Biochemist: The target is an SCP-2 sterol transfer family protein from Lentzea atacamensis: MTVYALTPSGQELEPALLALGRWGARQLGDPQPGDHVSVEGVTLNLRAAFQPQEAAGVTASWEIHARDFVLHAVLTDGKLETGVGPHPDKPDLVITANLADDELASYRAIVRAAKSGRVDVSGRRKLLDTFLRVFTVPAA

The starting minibinder is: SFLYNYVEIMAQFNPYVIIMGAFGLYGLLSNFDFGITDKERRELKRLTKELIYSDTKKDREESIEKLLKRLKEIFMN

In silico complex, binder last:
Amino acid sequence: MTVYALTPSGQELEPALLALGRWGARQLGDPQPGDHVSVEGVTLNLRAAFQPQEAAGVTASWEIHARDFVLHAVLTDGKLETGVGPHPDKPDLVITANLADDELASYRAIVRAAKSGRVDVSGRRKLLDTFLRVFTVPAA
Amino acid sequence: SFLYNYVEIMAQFNPYVIIMGAFGLYGLLSNFDFGITDKERRELKRLTKELIYSDTKKDREESIEKLLKRLKEIFMN
């Protein structure tokens, strides 16, 4: 059995992997004790939760703090870029998620905190609603 | 095996697609039998989460190698 470097046929599998990934992300749930949670993983999970259809024409930037994790997300006319660490310039909104003592700093915990109002925000507060619309995976 | 091929194929993509493939693998292991034991399923799910939460290229590559090795052990007689 041989796997080739990405041929044209192999590259056609990318949309399938992305669709399967969105489905699988809903199955995973909150991190458990013993799981390694990292800011890199949270950043990738945020990117995986991105809803392109909700971002059409949106230009906005966020910096997100959760415990010691810092990450940023930038939409430019609906095109998403994400990164670990502070926004490289000046974000439109800084969100600080106030996690419960027993919550690991995960993507799901950040979104839950934002939905429940357990956040401190600085900047364009209207963009909190936009963040939730763009980055919330629909319930199964 | 399907699972071995799945991991081998997804590993050829960029890191974002690899992580998405790992999420997909987690979903598959959670919802389909594949003819493996409960212990093997738990172990594969643990290794898959290790890949999902990896934070460097080195950690990601090591996690993929662990998955491929374990899948080979489970499905190759």

Structural biologist: All structures and binding effects here are computational predictions, not experimental measurements.

Biochemist: Binder Glu8 grazes target Val3, and binder Tyr53 rests against target Asp35. Would E8R with Y53E strengthen the grip?

Structural biologist: No, the predicted grip is far weaker, and the starting design remains our template. No reliable binding arrangement emerges. Glutamate might repel target Asp35, but either mutation could be responsible.

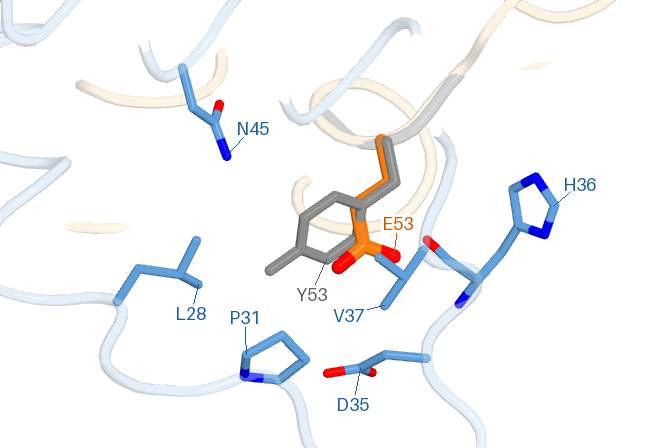
Y53E, overlaid on the earlier pose near target Pro31 and Asp35, with the old side chain gray, the new orange and target residues blue. Throughout, dashed lines are the polar contacts of just the one model drawn; the text follows the consensus of the predictions, so the two can differ.

Biochemist: Binder Phe23 contacts target Gly21, Ala25 and Leu28, while binder Asp55 hydrogen-bonds to target His36 and touches Ser38 and Glu40. Do F23I and D55G improve recognition?

Structural biologist: Yes, predicted recognition improves, so this becomes the template. Isoleucine fits against target Gly21, Gly24 and Ala25. Glycine gives up the hydrogen bond but may relieve repulsion from target Glu40.

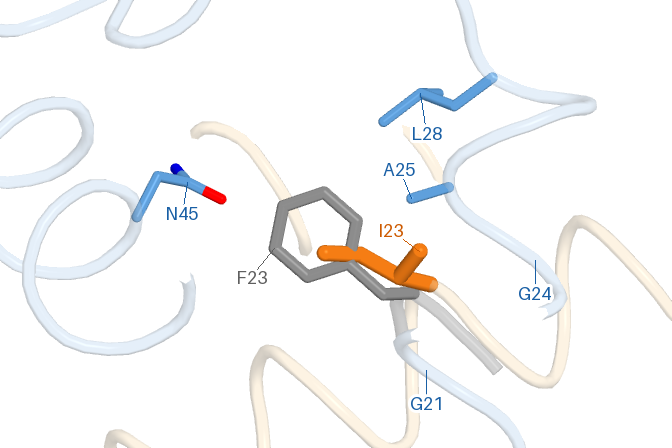
F23I beside target Gly21, Gly24 and Ala25.

Biochemist: Binder Phe13 touches target Leu13, Glu14 and Leu17; binder Pro15 and Ser30 touch target Leu44 and Gln27, respectively. Do F13Y, P15L and S30L reduce affinity?

Structural biologist: Yes, computed affinity seems to decrease. Both leucines keep those partners, and tyrosine adds hydrogen bonds to the target backbone around Gln11, so the contacts don't explain the decline.

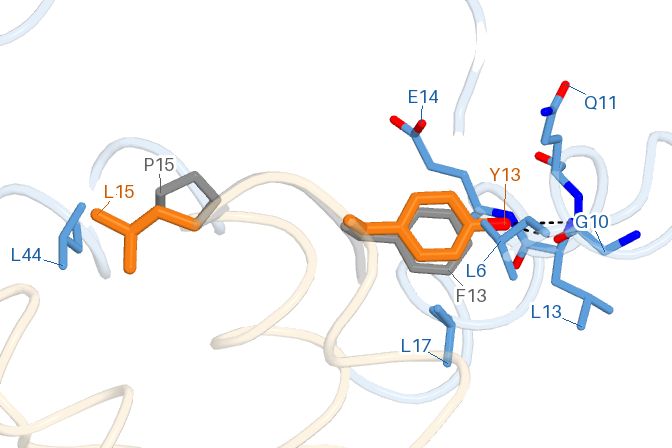
F13Y and P15L with target Gln11, Glu14 and Leu44.

Biochemist: Binder Tyr16 meets target Leu44 and Arg47, binder Tyr53 meets target Pro31 and Asp35, and binder Arg60 brushes target Leu44. Would Y16D, Y53H and R60Y make the binder better?

Structural biologist: Probably not; it looks worse in the prediction. Aspartate keeps only target Arg47, histidine only Pro31, and the new tyrosine finds no lasting partner. Lost packing from the original tyrosines may be the cost.

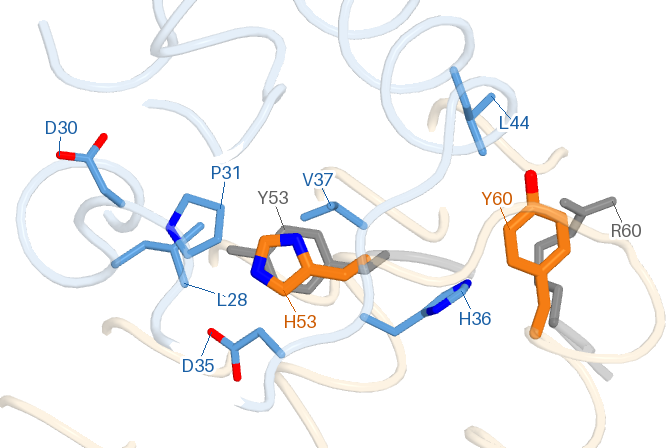
Y53H and R60Y with target Pro31, Asp35 and Leu44.

Biochemist: Binder Asn14 has no consistent target contact. Would N14P strengthen the grip?

Structural biologist: Yes, it greatly strengthens predicted binding and joins the template. Proline makes no consistent contact either, but binder Met10 now reaches target Leu17, and binder Tyr16 hydrogen-bonds to target Glu14 and touches Ala48. Proline restricts the backbone, so it may steady the loop before helix 2 and position its neighbors.

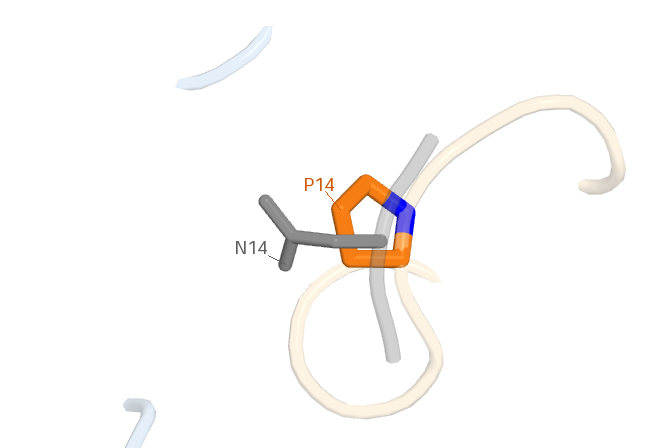
N14P, with no target residue close enough to draw.

Biochemist: Binder Met20 lies against target Leu18, Gly21, Arg22 and Ala48. Does M20P improve recognition?

Structural biologist: No, modelled recognition worsens. Only target Leu18 and Ala48 stay in reach. Proline is shorter and lacks a backbone amide hydrogen, so here it probably also disturbs helix 2.

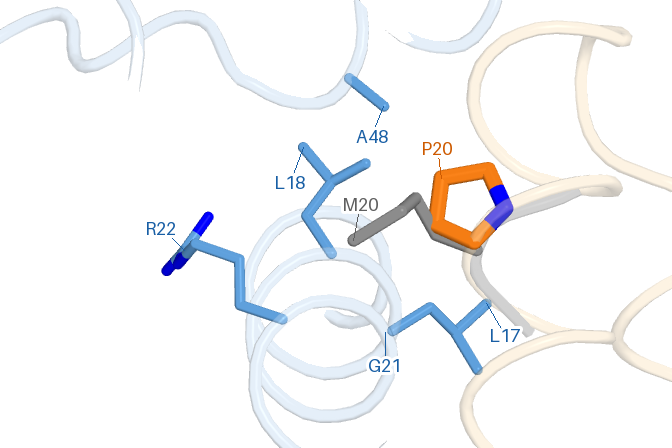
M20P near target Leu18, Gly21 and Ala48.

Biochemist: Binder Gly24 skims target Leu20, Gly21 and Trp23; binder Gly27 skims target Trp23, Gly24 and Gln27; binder Asn31 contacts target Trp23. Do G24I, G27F and N31H reduce affinity?

Structural biologist: Yes, predicted affinity falls sharply. Isoleucine reaches target Leu17, Leu20 and Gly21, phenylalanine meets Trp23, and histidine disengages. The added bulk may wedge closely fitting helices apart.

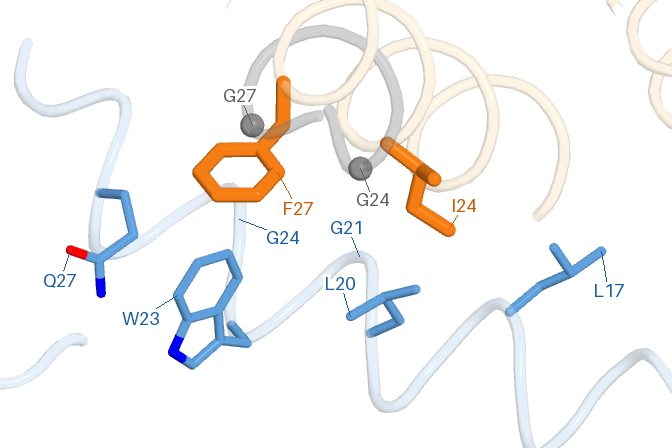
G24I and G27F facing target Leu20, Gly21 and Trp23.

Biochemist: Binder Phe13 now touches target Leu6, Gly10, Leu13, Glu14 and Leu17, and binder Ser30 touches target Gln27. Would F13E with S30I make the binder better?

Structural biologist: Probably not; the prediction looks unchanged. Isoleucine keeps target Gln27, while glutamate retains only Leu13 and sits near the like-charged Glu14. The contacts don't explain this tolerance.

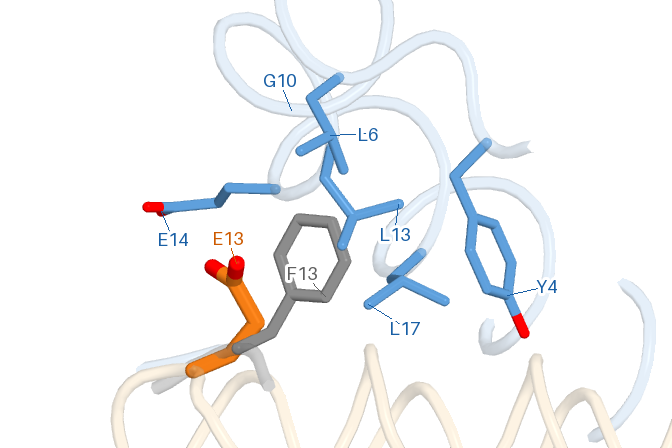
F13E near target Leu13 and Glu14.

Biochemist: Binder Ala11 has no regular target partner, and binder Gly27 lightly touches target Trp23, Gly24 and Gln27. Would A11K with G27F strengthen the grip?

Structural biologist: No, the modelled grip weakens greatly, leaving no dependable pose. G27F has now featured in two poor steps, which suggests crowding, though neither isolates it.

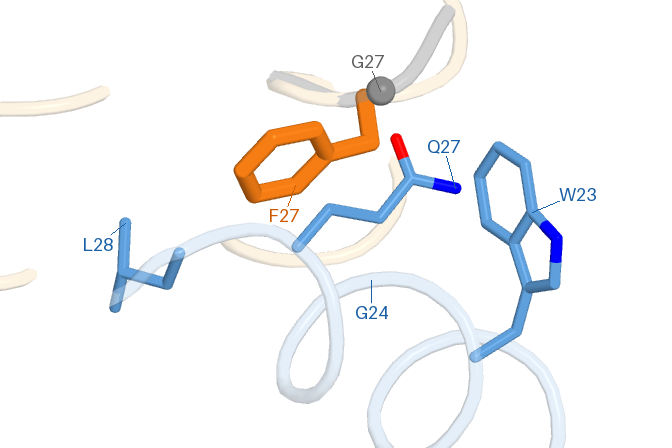
G27F with target Trp23, Gly24 and Gln27.

Biochemist: Binder Asp59, in helix 4, lacks a persistent target contact. Does D59E improve recognition?

Structural biologist: No; predicted recognition is essentially unaffected. Glutamate keeps the charge and also finds no partner, so the target presumably sees little difference.

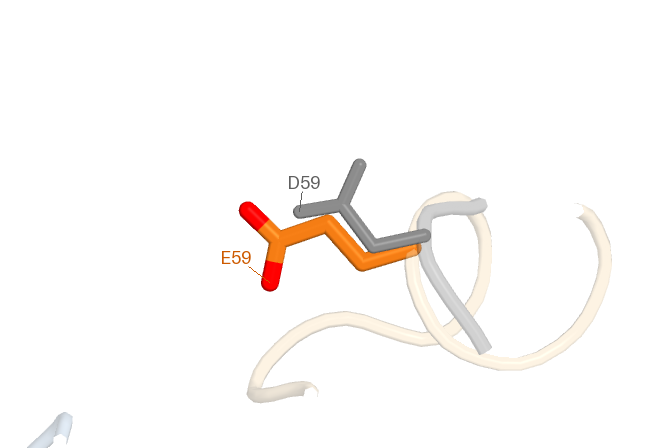
D59E, with no target residue within drawing distance.

Biochemist: Binder Tyr6 contacts target Leu17 and Leu20; binder Tyr53 contacts target Pro31, Asp35 and His36. Do Y6F and Y53N reduce affinity?

Structural biologist: Yes, computed affinity drops steeply. Phenylalanine keeps both leucines, whereas asparagine only grazes target His36 and Ser38, making Y53N the likelier cause.

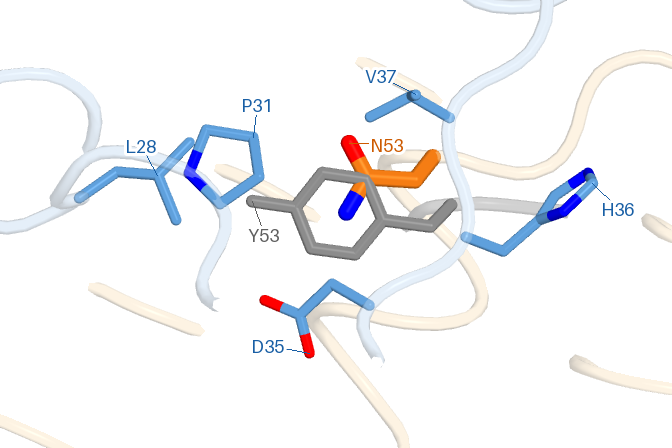
Y53N near target Pro31, Asp35 and His36.

Biochemist: Binder Met10 touches target Leu17, and binder Tyr53 covers that same target loop. Would M10L with Y53L make the binder better?

Structural biologist: Probably not; the model looks worse. Binder Leu10 loses contact, and binder Leu53 keeps only target Asp35. Leucine is hydrophobic but may lack the reach or shape these sites need.

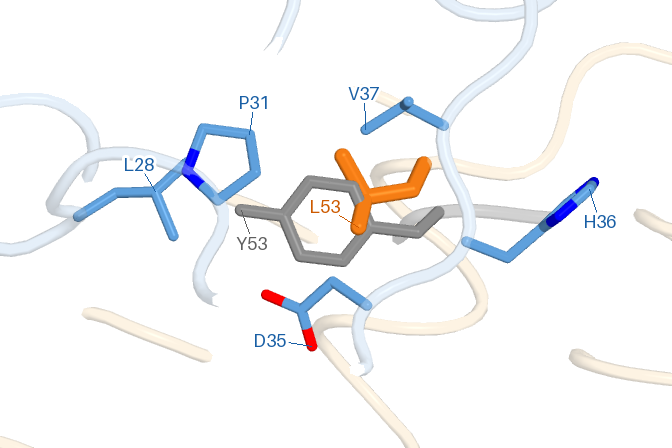
Y53L beside target Pro31 and Asp35.

Biochemist: Binder Phe13 covers the patch around target Leu13, and binder Pro15 touches target Leu44. Binder Tyr16 hydrogen-bonds to target Glu14 and contacts Leu18, Leu44, Arg47 and Ala48. Would F13M, P15L and Y16Q strengthen the grip?

Structural biologist: No, the expected grip is much weaker. Methionine keeps target Leu6 and Leu17, and leucine keeps Leu44. Glutamine trades the Glu14 bond for bonds to the target backbone at Ala48 and Phe50, which may not repay the lost aromatic packing.

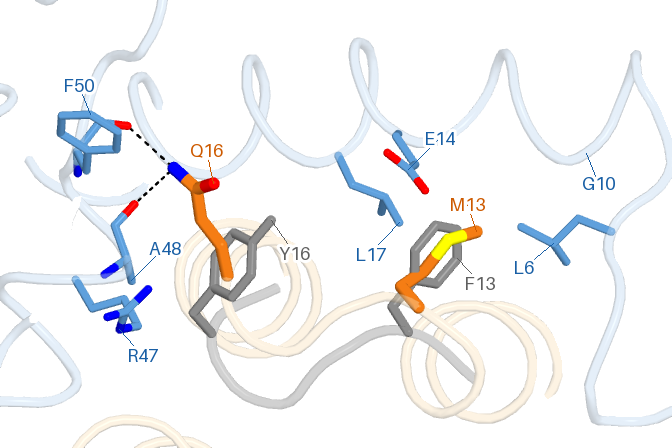
Y16Q and F13M with target Glu14, Leu17, Ala48 and Phe50.

Biochemist: Binder Gly27 skims the target helix around Trp23, and binder Tyr53 rests on target Pro31, Asp35 and His36. Do G27A and Y53F improve recognition?

Structural biologist: No, predicted recognition worsens greatly. Alanine presses on target Trp23 and Gly24; phenylalanine keeps Pro31 and Asp35 but loses His36. The added methyl, the missing hydroxyl or both could matter.

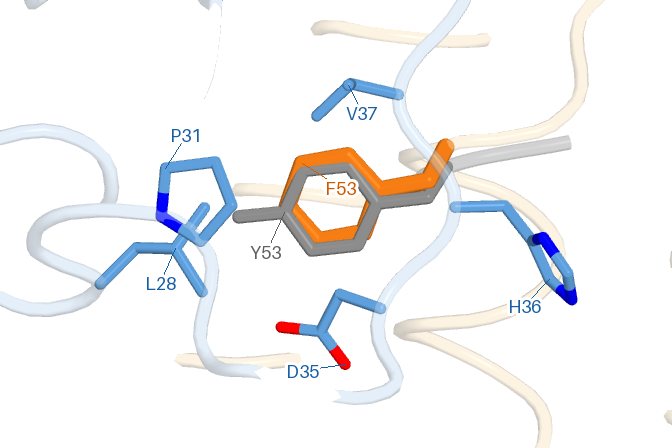
Y53F near target Pro31, Asp35 and His36.

Biochemist: Binder Gly21 just brushes target Leu17. Does G21Y reduce affinity?

Structural biologist: Yes, predicted affinity falls severely, and no convincing complex emerges. There is probably no room for a ring at this point on helix 2.

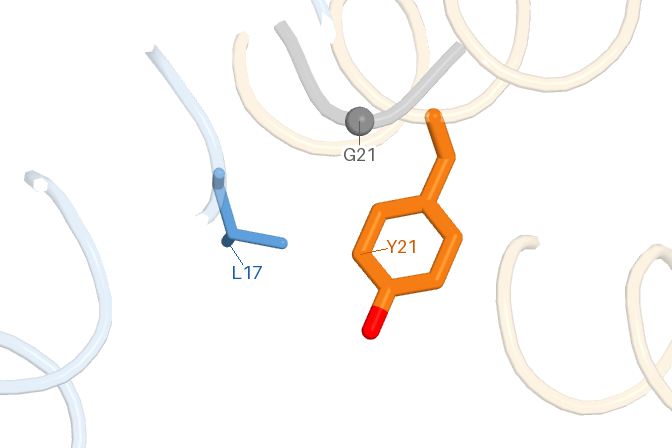
G21Y beside target Leu17.

Biochemist: Binder Leu28 contacts target Leu20 and Trp23, while binder Ile52 contacts the target's own Leu28. Would L28I with I52V make the binder better?

Structural biologist: Probably not; it is predicted to be worse. Isoleucine keeps both partners, but the shorter valine hardly reaches target Leu28, possibly loosening the packing.

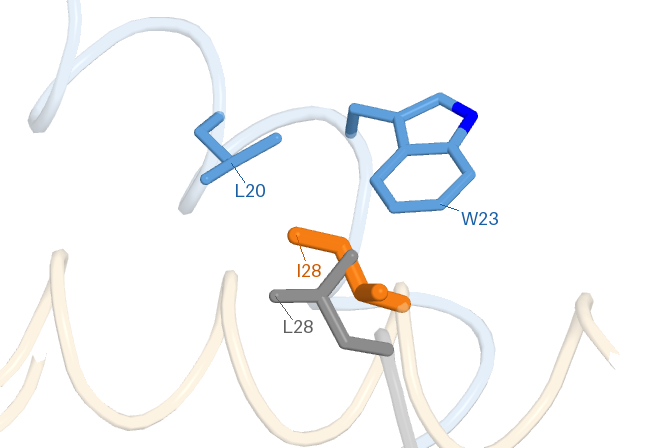
L28I against target Leu20 and Trp23.

Biochemist: Would Y53Q alone, replacing the ring against target Pro31, Asp35 and His36, strengthen the grip?

Structural biologist: No, the computed grip is far weaker. Glutamine hydrogen-bonds to target Asp35 but loses Pro31 and His36. This step isolates binder Tyr53 and suggests that a hydrogen bond cannot replace its broad fit against the loop.

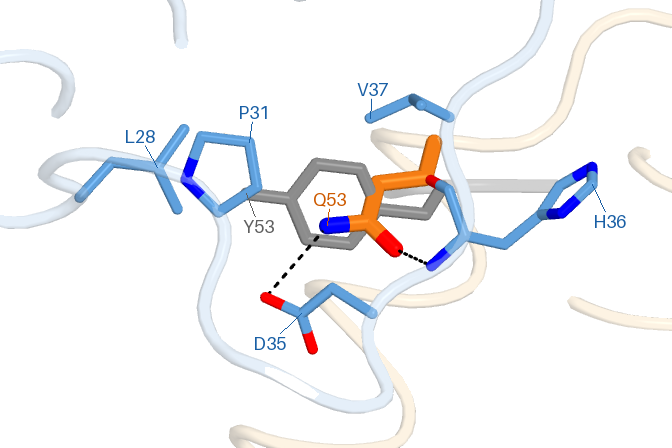
Y53Q with target Pro31, Asp35 and His36.

Biochemist: Binder Ile23 touches target Gly21, Gly24, Ala25 and Leu28, and binder Asn31 touches target Trp23. Binder Lys49 contacts target Leu28 and forms a salt bridge with Asp35. Do I23Q, N31K and K49R improve recognition?

Structural biologist: Yes, predicted recognition improves, and all three enter the template. Glutamine hydrogen-bonds to the target backbone at Gly21, and lysine lies along target Trp23 and Gln27. Arginine keeps the salt bridge and adds a hydrogen bond to target Gln32. Adding polar bonds while retaining much of the packing may explain the gain, though no single mutation can be credited.

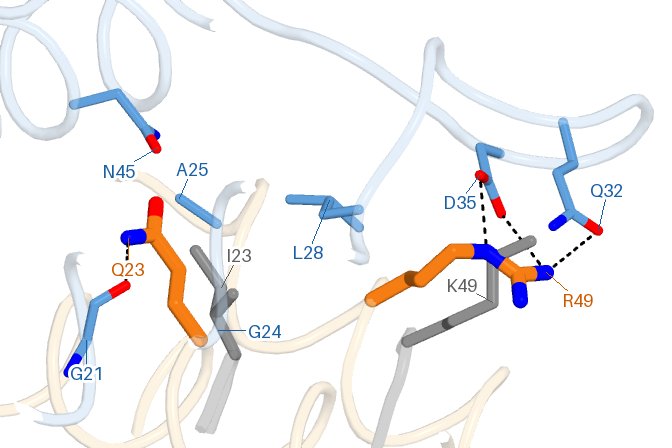
I23Q and K49R with target Gly21, Gln32 and Asp35.

Biochemist: Binder Ser54 grazes target Gly41 and Leu44. Does S54M reduce affinity?

Structural biologist: No, modelled affinity seems steady, and the template keeps serine. Methionine only brushes target His36, Ser38 and Gly41, probably burying too little surface to matter.

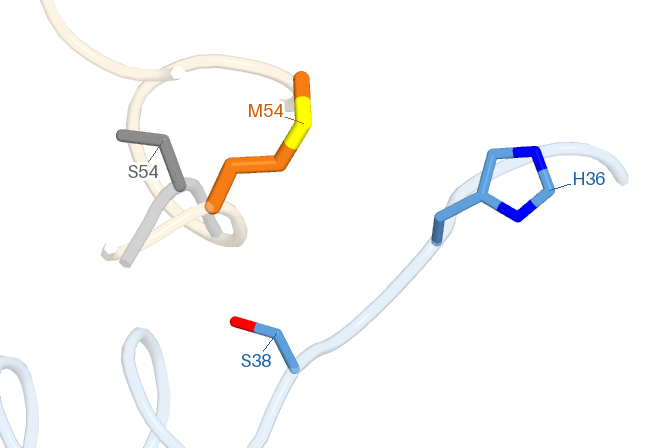
S54M near target His36 and Ser38.

Biochemist: Which design is best overall?

Structural biologist: The one carrying N14P, F23Q, N31K, K49R and D55G, predicted to be far better than the start: SFLYNYVEIMAQFPPYVIIMGAQGLYGLLSKFDFGITDKERRELKRLTRELIYSGTKKDREESIEKLLKRLKEIFMN

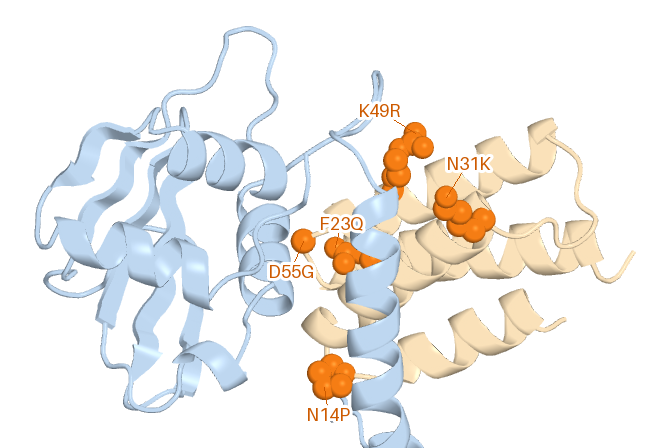
The final complex, with the target pale blue, the binder pale orange and the changed side chains as orange spheres.

Biochemist: What does this target want from a binder?

Structural biologist: The predictions favor hydrophobic packing along the target helix from Leu17 to Trp23, supplied by binder Tyr6, Met10, Val17, Met20 and Leu28. Around target Leu28, Pro31 and Asp35, they favor binder Ile52 and especially Tyr53, since every variant replacing that tyrosine fares worse. Binder Phe13 appears more negotiable.

They also favor proline at binder position 14, the clearest single gain, with Tyr16 nearby bonding to target Glu14. Binder Gln23, Lys31 and Arg49 are favored as a group, combining packing with polar bonds.

They argue against proline at binder position 20 and bulk at binder Gly21. Less certainly, because those mutations come in combinations, they favor keeping binder Gly24 and Gly27 and avoiding an acid at position 55, beside target Glu40.